Q: What is the target, and where does the binder sit?

A: It is phosphoribosylpyrophosphate synthetase from Flavobacteriales, possibly just one domain. The binder, a nanobody, sits across several strands and the neighbouring helix and loops. Every structure and outcome here is a prediction, not an experimental result.

Q: The target sequence is: MDNSENMDRMTTLSQVMNTLSARGIHREFRMNESCEMKFENSEKVYQPSELTILKTYRFEGDSNPDDSAVLYVVKDNAGNRGMIIDSYGADSNYPGEKFDEFLRDIPIQESEEFNF

The starting nanobody is: QVQLVESGGGLVQAGGSLRLSCAASGLTSSLGTMAWFRRAPGKEREFVAAIQLIGDKTYYADSVKGRFTISRDHAKNTVSLQMNSLRPEDTAVYYCAAGLILFRSGPDEPKYYDYWGQGTRVTVSA

Folding the sequences together gives this model.
Amino acid sequence: MDNSENMDRMTTLSQVMNTLSARGIHREFRMNESCEMKFENSEKVYQPSELTILKTYRFEGDSNPDDSAVLYVVKDNAGNRGMIIDSYGADSNYPGEKFDEFLRDIPIQESEEFNF
Amino acid sequence: QVQLVESGGGLVQAGGSLRLSCAASGLTSSLGTMAWFRRAPGKEREFVAAIQLIGDKTYYADSVKGRFTISRDHAKNTVSLQMNSLRPEDTAVYYCAAGLILFRSGPDEPKYYDYWGQGTRVTVSA
Repeated sequence: MDNSENMDRMTTLSQVMNTLSARGIHREFRMNESCEMKFENSEKVYQPSELTILKTYRFEGDSNPDDSAVLYVVKDNAGNRGMIIDSYGADSNYPGEKFDEFLRDIPIQESEEFNF
Repeated sequence: QVQLVESGGGLVQAGGSLRLSCAASGLTSSLGTMAWFRRAPGKEREFVAAIQLIGDKTYYADSVKGRFTISRDHAKNTVSLQMNSLRPEDTAVYYCAAGLILFRSGPDEPKYYDYWGQGTRVTVSA
């Protein structure tokens, strides 16, 4: 897949999530109503410096931007791997500017492991 | 290695138009946001315009609203800046910037962009 306009594969969010799950990556990092970033089934509150973004996937809705999402594959300093999902629809979990600020401060080290 | 390459700069008379382009290559991830910044001689780098790569929401500095239009080519990882009604104070080196994060706030902060081009010079003569 080397076409520049579609350098990301035309792959659905569900397909990417299924592939990640098969590799043991199935838990989410979510920002709660108190603007705390937490890992699924954990009480730990994360700071941006404790996470690393390994890969991003952008999914565009064909006819409605509100069907769009971005998936970030992340790891923490202990080697736990998970996802941050930013949805643009009725199921959006956007908690406000604190989410943007958090994401922008996460270090990025892209990994070819996730080039599906 | 991700590279951003600007083109379309040059010399133009006041009132004229130029179209800048920025092409991204070497990507292994999706880009979330792309932007243009500029640096005039003796001044700090300033925000010009940004576009989210989902939904194509755009943002402009007040100084360029109504004159500049940022757009992207959905078929390519290319962003453009159409600059109309150019003024001498638009003279600057224009930089393309790209971020892996899609963000809805703070597009005018340079520290939030992960990749930067080398810049293309725009000179607007009186």

How are variants compared?

A: Each trial makes one or two swaps in the parent, the best design so far, and only an improvement replaces it. Numbering is sequential along each chain, not an antibody scheme.

Q: The first trial is S29M+I54Y. Binder Ser29, in CDR1, hydrogen-bonds to target Thr56 and Glu110, while Ile54, in CDR2, lies against target Arg58, Ser68, Ala69 and Tyr88. Is this an improvement or a regression?

A: A large predicted regression, with no reliable bound arrangement. Tyrosine may be too bulky for the isoleucine's space, but neither swap can be blamed alone.

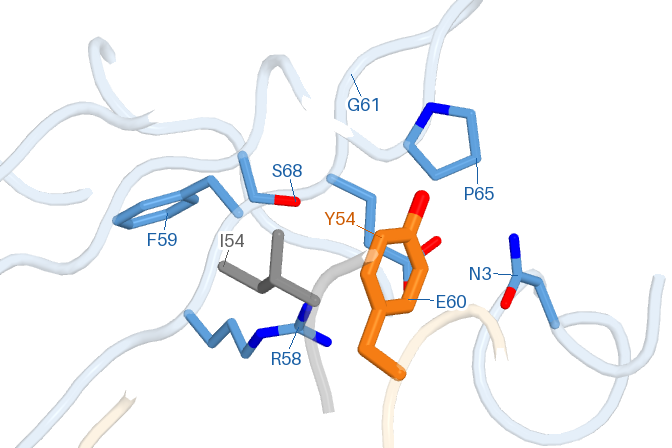
I54Y is shown near target Arg58, Glu60 and Ser68, with the old side chain gray, the new one orange and target residues blue. Only one of the repeated predictions is pictured each time, with dashes for its possible hydrogen bonds; the text follows the consensus of the predictions, so the two can differ.

Q: Binder Leu53, in CDR2, rests on target Arg58 and hydrogen-bonds to it through its backbone. What is the impact of L53Q?

A: Predicted binding strength drops sharply, and the nanobody's placement becomes uncertain. Leucine probably covers the hydrocarbon stretch of the arginine better than polar glutamine does.

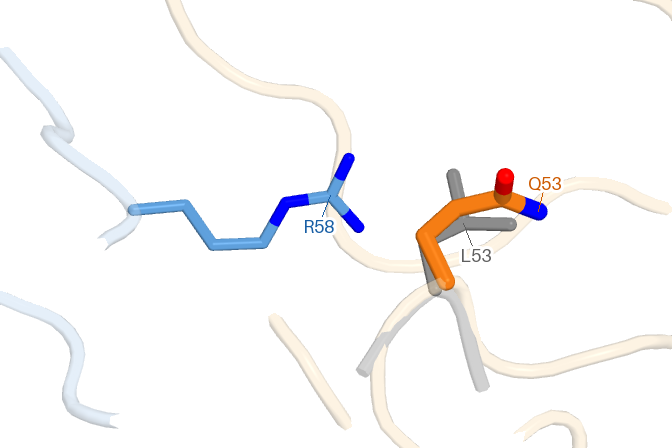
L53Q is shown beside target Arg58.

Q: Binder Ser30, in CDR1, hydrogen-bonds to target Thr56 and the Arg58 backbone, and touches target Tyr57. Does S30R weaken or strengthen binding?

A: It greatly weakens modelled binding, leaving no dependable contacts to read. A long, positive side chain may be unwelcome near target Lys55 and Arg58.

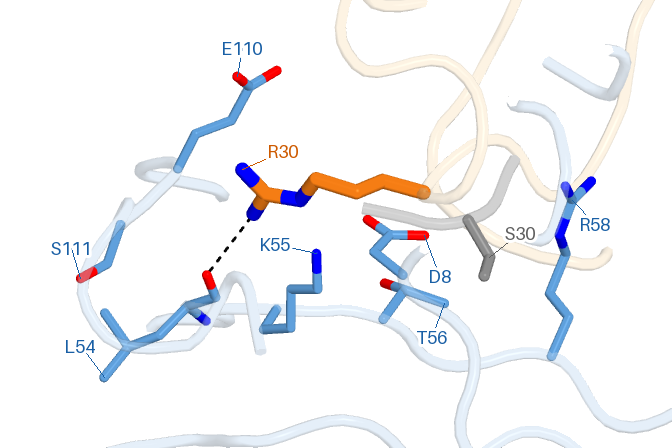
S30R is shown with target Lys55, Thr56, Arg58 and Glu110.

Q: In CDR3, binder Arg104 forms a salt bridge with target Asp86 and leans on target Tyr88 and Tyr94. Binder Ser105 hydrogen-bonds to the target's Asp100 and Arg104. What does R104F+S105H do to the interaction?

A: It is predicted to loosen it severely, with no clear pose. Phenylalanine cannot keep the salt bridge, a plausible cost, though the histidine may also contribute.

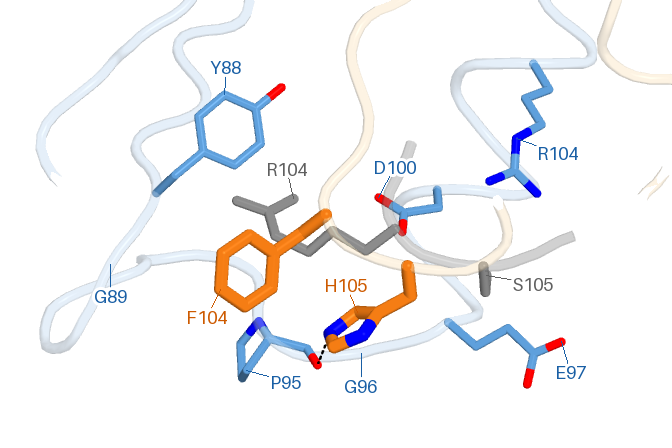
R104F+S105H is shown with target Tyr88, Glu97, Asp100 and Arg104.

Q: Binder Ser29 still bonds to target Thr56 and Glu110, and Asp114, in CDR3, only grazes target Ile108. Would you expect S29D+D114Q to help?

A: Yes, it is predicted to help greatly, and this becomes the parent. Binder Asp29 makes a backbone-to-backbone hydrogen bond with target Arg58, and Gln114 settles against target Ile108.

CDR1 also changes partners. Binder Thr28 trades its bonds to target Lys55 and Glu110 for one to Arg58, and binder Ser30 loses its backbone pairing with target Thr56. Binder Leu27 reaches target Asn115, while in CDR3 the Leu100 backbone bonds to target Thr56. A negative charge may suit the target's arginine, and a neutral side chain its isoleucine, but the credit belongs to the pair.

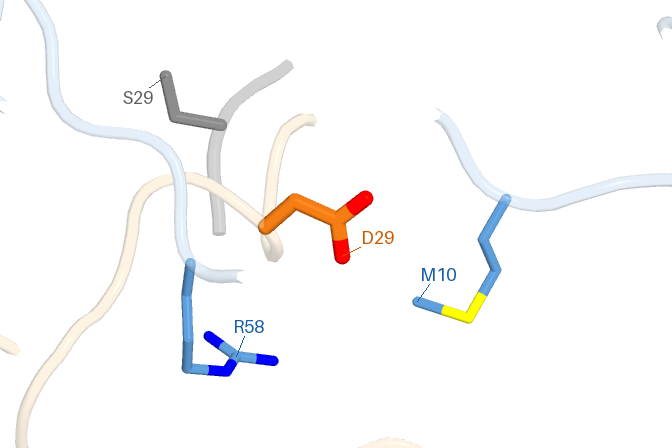
S29D is shown near target Met10 and Arg58, with the old binder laid onto the new pose.

Q: In this parent, binder Thr28 bonds through its backbone to target Arg58, and binder Leu53 rests on the same arginine. What is the verdict on T28I+L53R?

A: Unfavourable; computed binding falls a long way, and no convincing complex forms. Putting one arginine against another may cause repulsion, although the effect of T28I is not separated out.

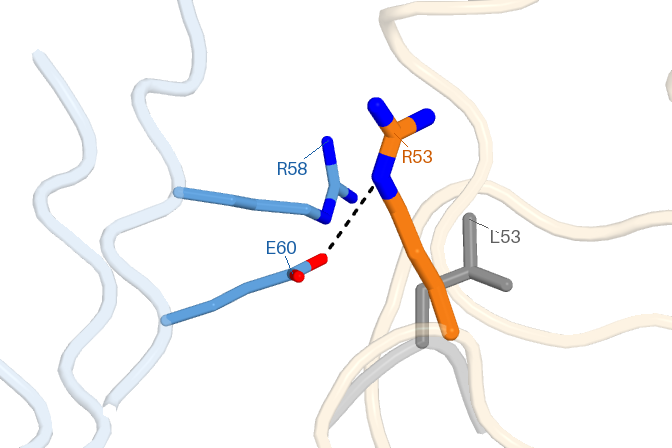
L53R is shown with target Arg58 and Glu60.

Q: Binder Ile101, in CDR3, nestles among target Tyr72, Leu103 and Ile108. Is I101M an improvement or a regression?

A: A large regression in predicted binding. Methionine keeps those partners and adds target Ile53, while binder Ile54 loses target Ala69. The contacts do not explain so large a drop; perhaps this hydrophobic patch prefers a stiffer, branched side chain.

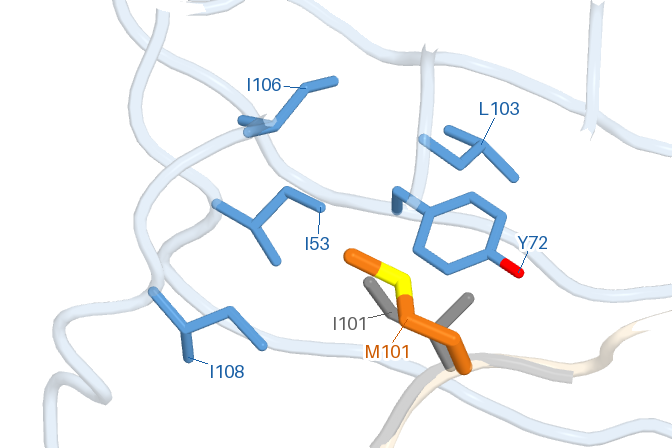
I101M is shown among target Ile53, Tyr72, Leu103 and Ile108.

Q: Binder Asp29 pairs with the backbone of target Arg58, which binder Leu53 also touches. How does D29E+L53G affect binding strength?

A: It decreases steeply in the prediction, and the pose is unresolved. Glycine removes the side chain that meets the arginine, and glutamate holds its charge farther out. Either could matter.

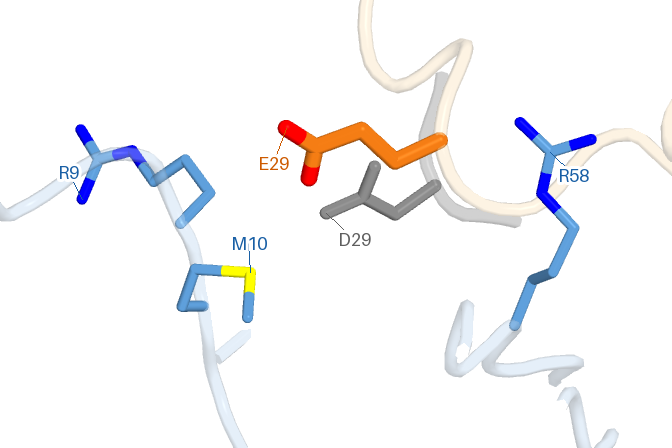
D29E is shown with target Arg9, Met10 and Arg58.

Q: Binder Leu100 contacts target Ile108 and Glu110, next to binder Ile101 on its hydrophobic patch. Does L100G+I101V weaken or strengthen binding?

A: It weakens predicted binding greatly, with no trustworthy placement. Both swaps remove nonpolar surface, probably leaving the area around target Ile108 poorly covered, and glycine may also slacken the loop.

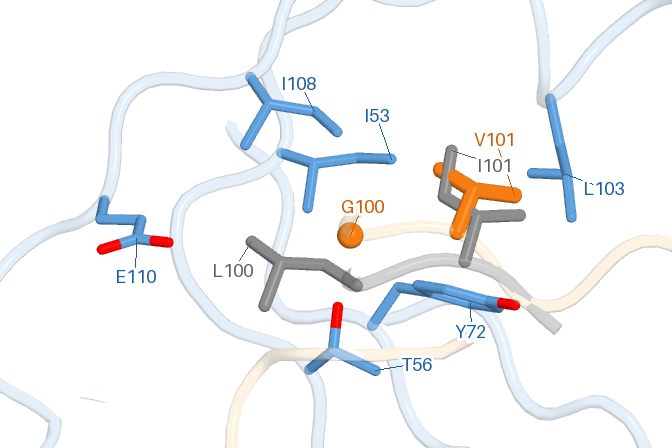
L100G+I101V is shown with target Tyr72, Leu103, Ile108 and Glu110.

Q: Binder Ser30 now only brushes target Lys55 and Thr56, while Tyr112, in CDR3, lies against target Arg104. What does S30E+Y112W do?

A: It loosens the modelled interaction drastically, and no bound pose stands out. Both replacements are larger, so crowding is possible, but the cause cannot be assigned to either.

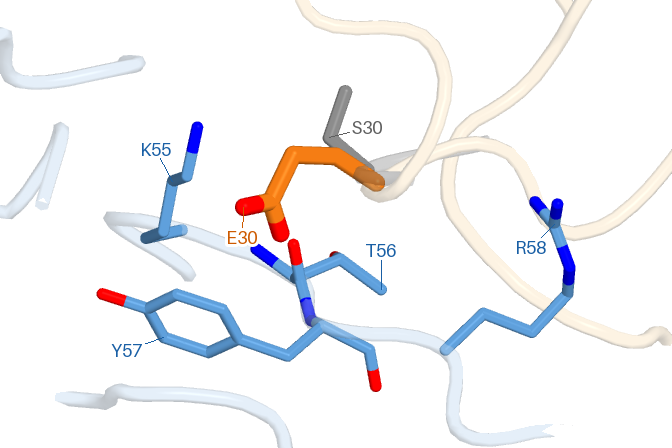
S30E is shown near target Lys55, Thr56 and Arg58, with the variant laid onto the parent's pose.

Q: S30W+L53Y replaces that same lightly engaged serine and the binder leucine on target Arg58. Should it help engagement?

A: No, it is expected to hinder it badly. Binder Trp30 reaches target Leu54, Lys55 and Glu110, and Tyr53 stays on target Arg58. However, binder Thr28 and Asp29 lose their backbone bonds to that arginine, and binder Leu27 leaves target Asn115. The added bulk seems to displace CDR1, costing more than the new packing returns.

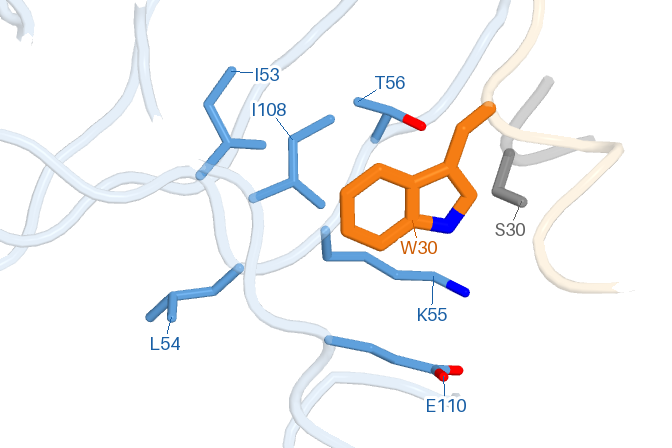
S30W is shown with target Leu54, Lys55 and Glu110.

Q: Binder Leu27 touches target Asn115, and binder Leu53 touches target Arg58. What verdict would you give L27V+L53F?

A: Unfavourable; predicted binding goes down, though less steeply than in the preceding trial. Both new residues keep those partners, but binder Asp29 loses its backbone bond to target Arg58, and binder Ile54 loses target Ala69. The cost may lie in these disturbed neighbours.

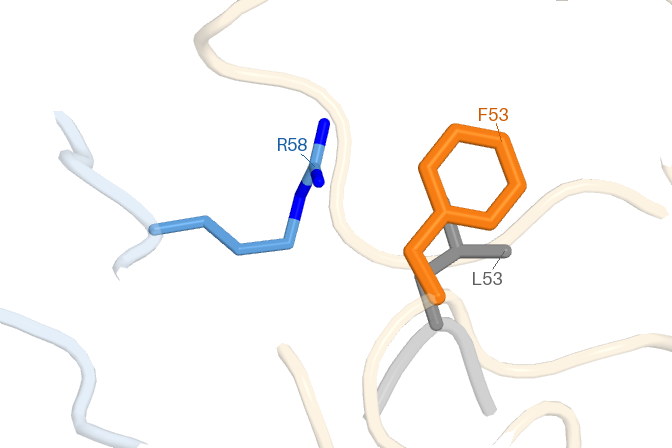
L53F is shown beside target Arg58.

Q: Binder Leu102, in CDR3, presses on target Val70 and Tyr88, and its backbone bonds to target Tyr72. Is L102A an improvement or a regression?

A: A predicted improvement, and it is carried forward in the new parent. Alanine keeps the backbone bond but gives up the packing, and binder Ile101 loses target Tyr72. In exchange, binder Gln52 hydrogen-bonds to target Tyr88, binder Ile54 reaches target Val70, and binder Ser30 meets target Lys55. The smaller side chain probably lets CDR2 move in.

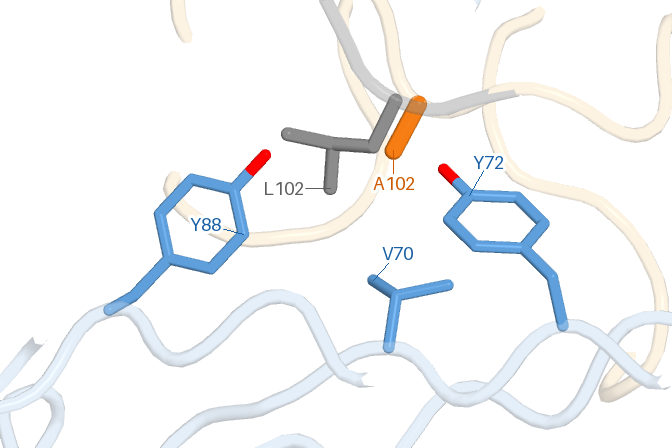
L102A is shown with target Val70, Tyr72 and Tyr88.

Q: Binder Gln52 now bonds to target Tyr88, and binder Ile54 fits among target Arg58, Ser68, Ala69, Val70 and Tyr88. What is the impact of Q52F+I54Q?

A: Computed binding strength decreases greatly. Binder Phe52 finds no lasting contact. Binder Gln54 gains a bond to the target's Phe59 backbone but loses target Ser68, Ala69 and Val70. The new bond apparently cannot repay the lost packing and the lost bond to the tyrosine.

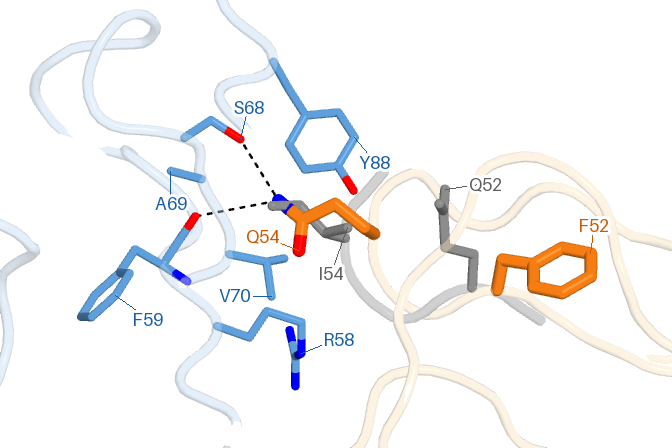
Q52F+I54Q is shown with target Arg58, Phe59, Val70 and Tyr88.

Q: In CDR3, binder Phe103 lies on target Arg104, while binder Glu109 has no consistent target partner. Does F103W+E109L weaken or strengthen binding?

A: It weakens it substantially in the prediction. Tryptophan touches target Asp100 as well as Arg104. Binder Arg104 gains hydrogen bonds but loses its packing against target Tyr94 and Asp100, and binder Gln52 loses target Tyr88. The larger ring may shift the loop, though E109L could act indirectly.

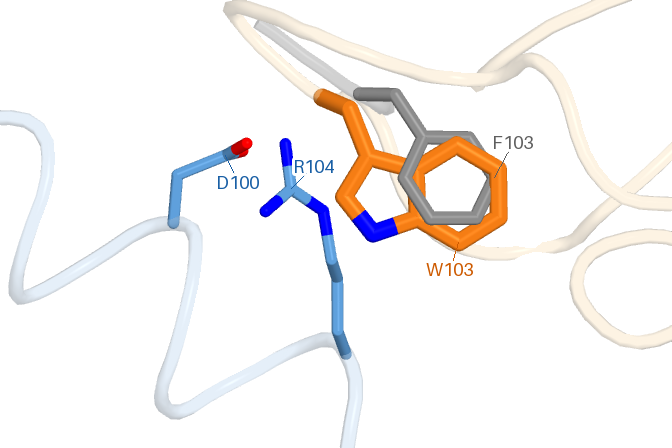
F103W is shown with target Asp100 and Arg104.

Q: Binder Gln114 sits against target Ile108. What does Q114L do to the interaction?

A: It loosens the predicted interaction greatly. Leucine leaves target Ile108 and only skims Glu110, and binder Tyr115 loses its packing on that glutamate. Glutamine's reach and polar tip may suit this spot, even beside a hydrophobic partner.

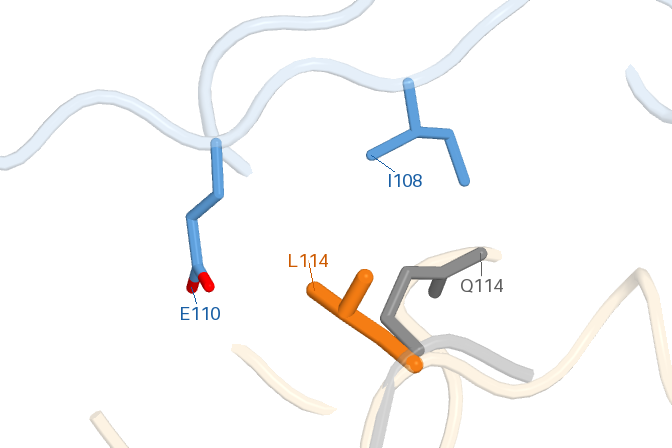
Q114L is shown with target Ile108 and Glu110.

Q: Binder Leu100 now contacts target Lys55, Thr56, Ile108 and Glu110, with a backbone bond to the threonine. Would you expect L100D to help?

A: No, it is predicted to hinder engagement severely, and the nanobody has no settled position. Aspartate offers less nonpolar surface and is probably repelled by target Glu110.

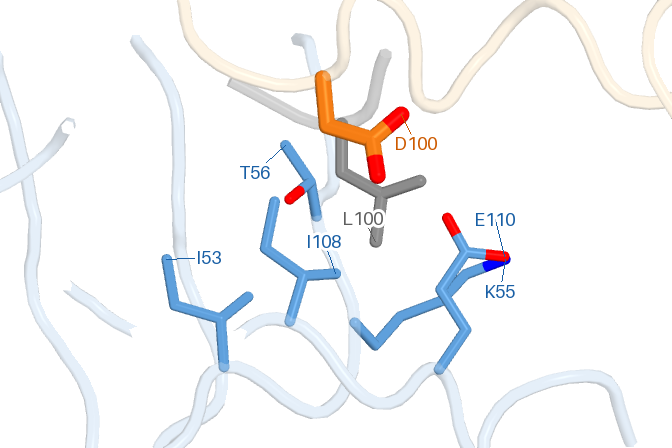
L100D is shown with target Lys55, Thr56, Ile108 and Glu110.

Q: Binder Ile54 fills the space by target Arg58, Val70 and Tyr88, and binder Phe103 covers target Arg104. What is the verdict on I54L+F103R?

A: Unfavourable; modelled binding goes far down, without a credible pose. Leucine branches differently and may fit less well, while the new arginine would face a like charge. Their effects cannot be separated.

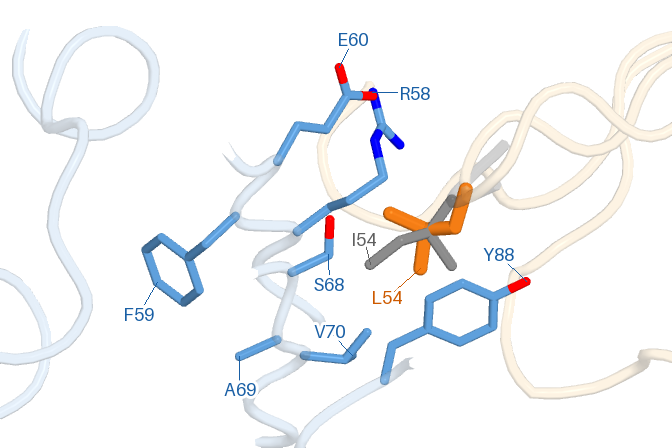
I54L is shown with target Arg58, Ser68, Ala69, Val70 and Tyr88.

Q: Which design is best overall?

A: The one carrying S29D+L102A+D114Q. Its predicted binding is far better than the starting design's, and its interface is modelled with confidence.

Its sequence is: QVQLVESGGGLVQAGGSLRLSCAASGLTDSLGTMAWFRRAPGKEREFVAAIQLIGDKTYYADSVKGRFTISRDHAKNTVSLQMNSLRPEDTAVYYCAAGLIAFRSGPDEPKYYQYWGQGTRVTVSA

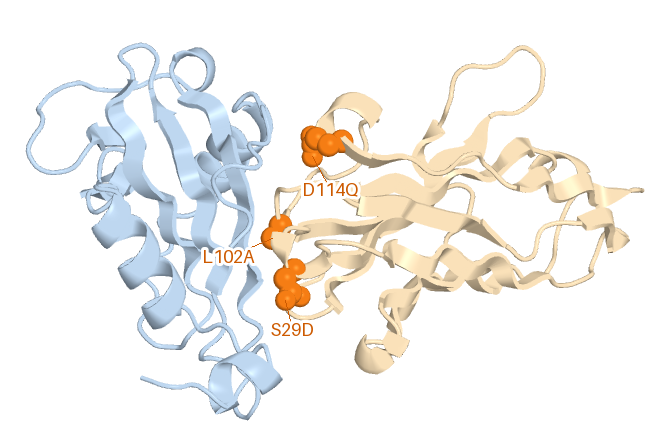
The whole final complex is shown with the target pale blue, the binder pale orange and side chains that differ from the start as orange spheres.

Q: What does this target want from a binder?

A: The predictions favour surrounding target Arg58. Binder Thr28, Asp29 and Leu31 offer it backbone hydrogen bonds, Asp29 adds a salt bridge in the final design, and Leu53 and Ile54 supply aliphatic packing. Nearby, binder Gln52 bonds to target Tyr88.

In CDR3, they favour branched, hydrophobic Leu100 and Ile101, along with polar Gln114, around target Ile108, and a small alanine at binder position 102. The best design also keeps aromatic Phe103 and Tyr112 against target Arg104, and its own Arg104 paired with target Asp86 and Asp100, though those binder positions are varied only in paired swaps.

They disfavour like charges facing each other, bulk at binder position 30, a polar residue at 53 or 100, and methionine at 101. Extra contacts alone are a poor guide: the predictions favour side chains that leave their neighbours room to fit.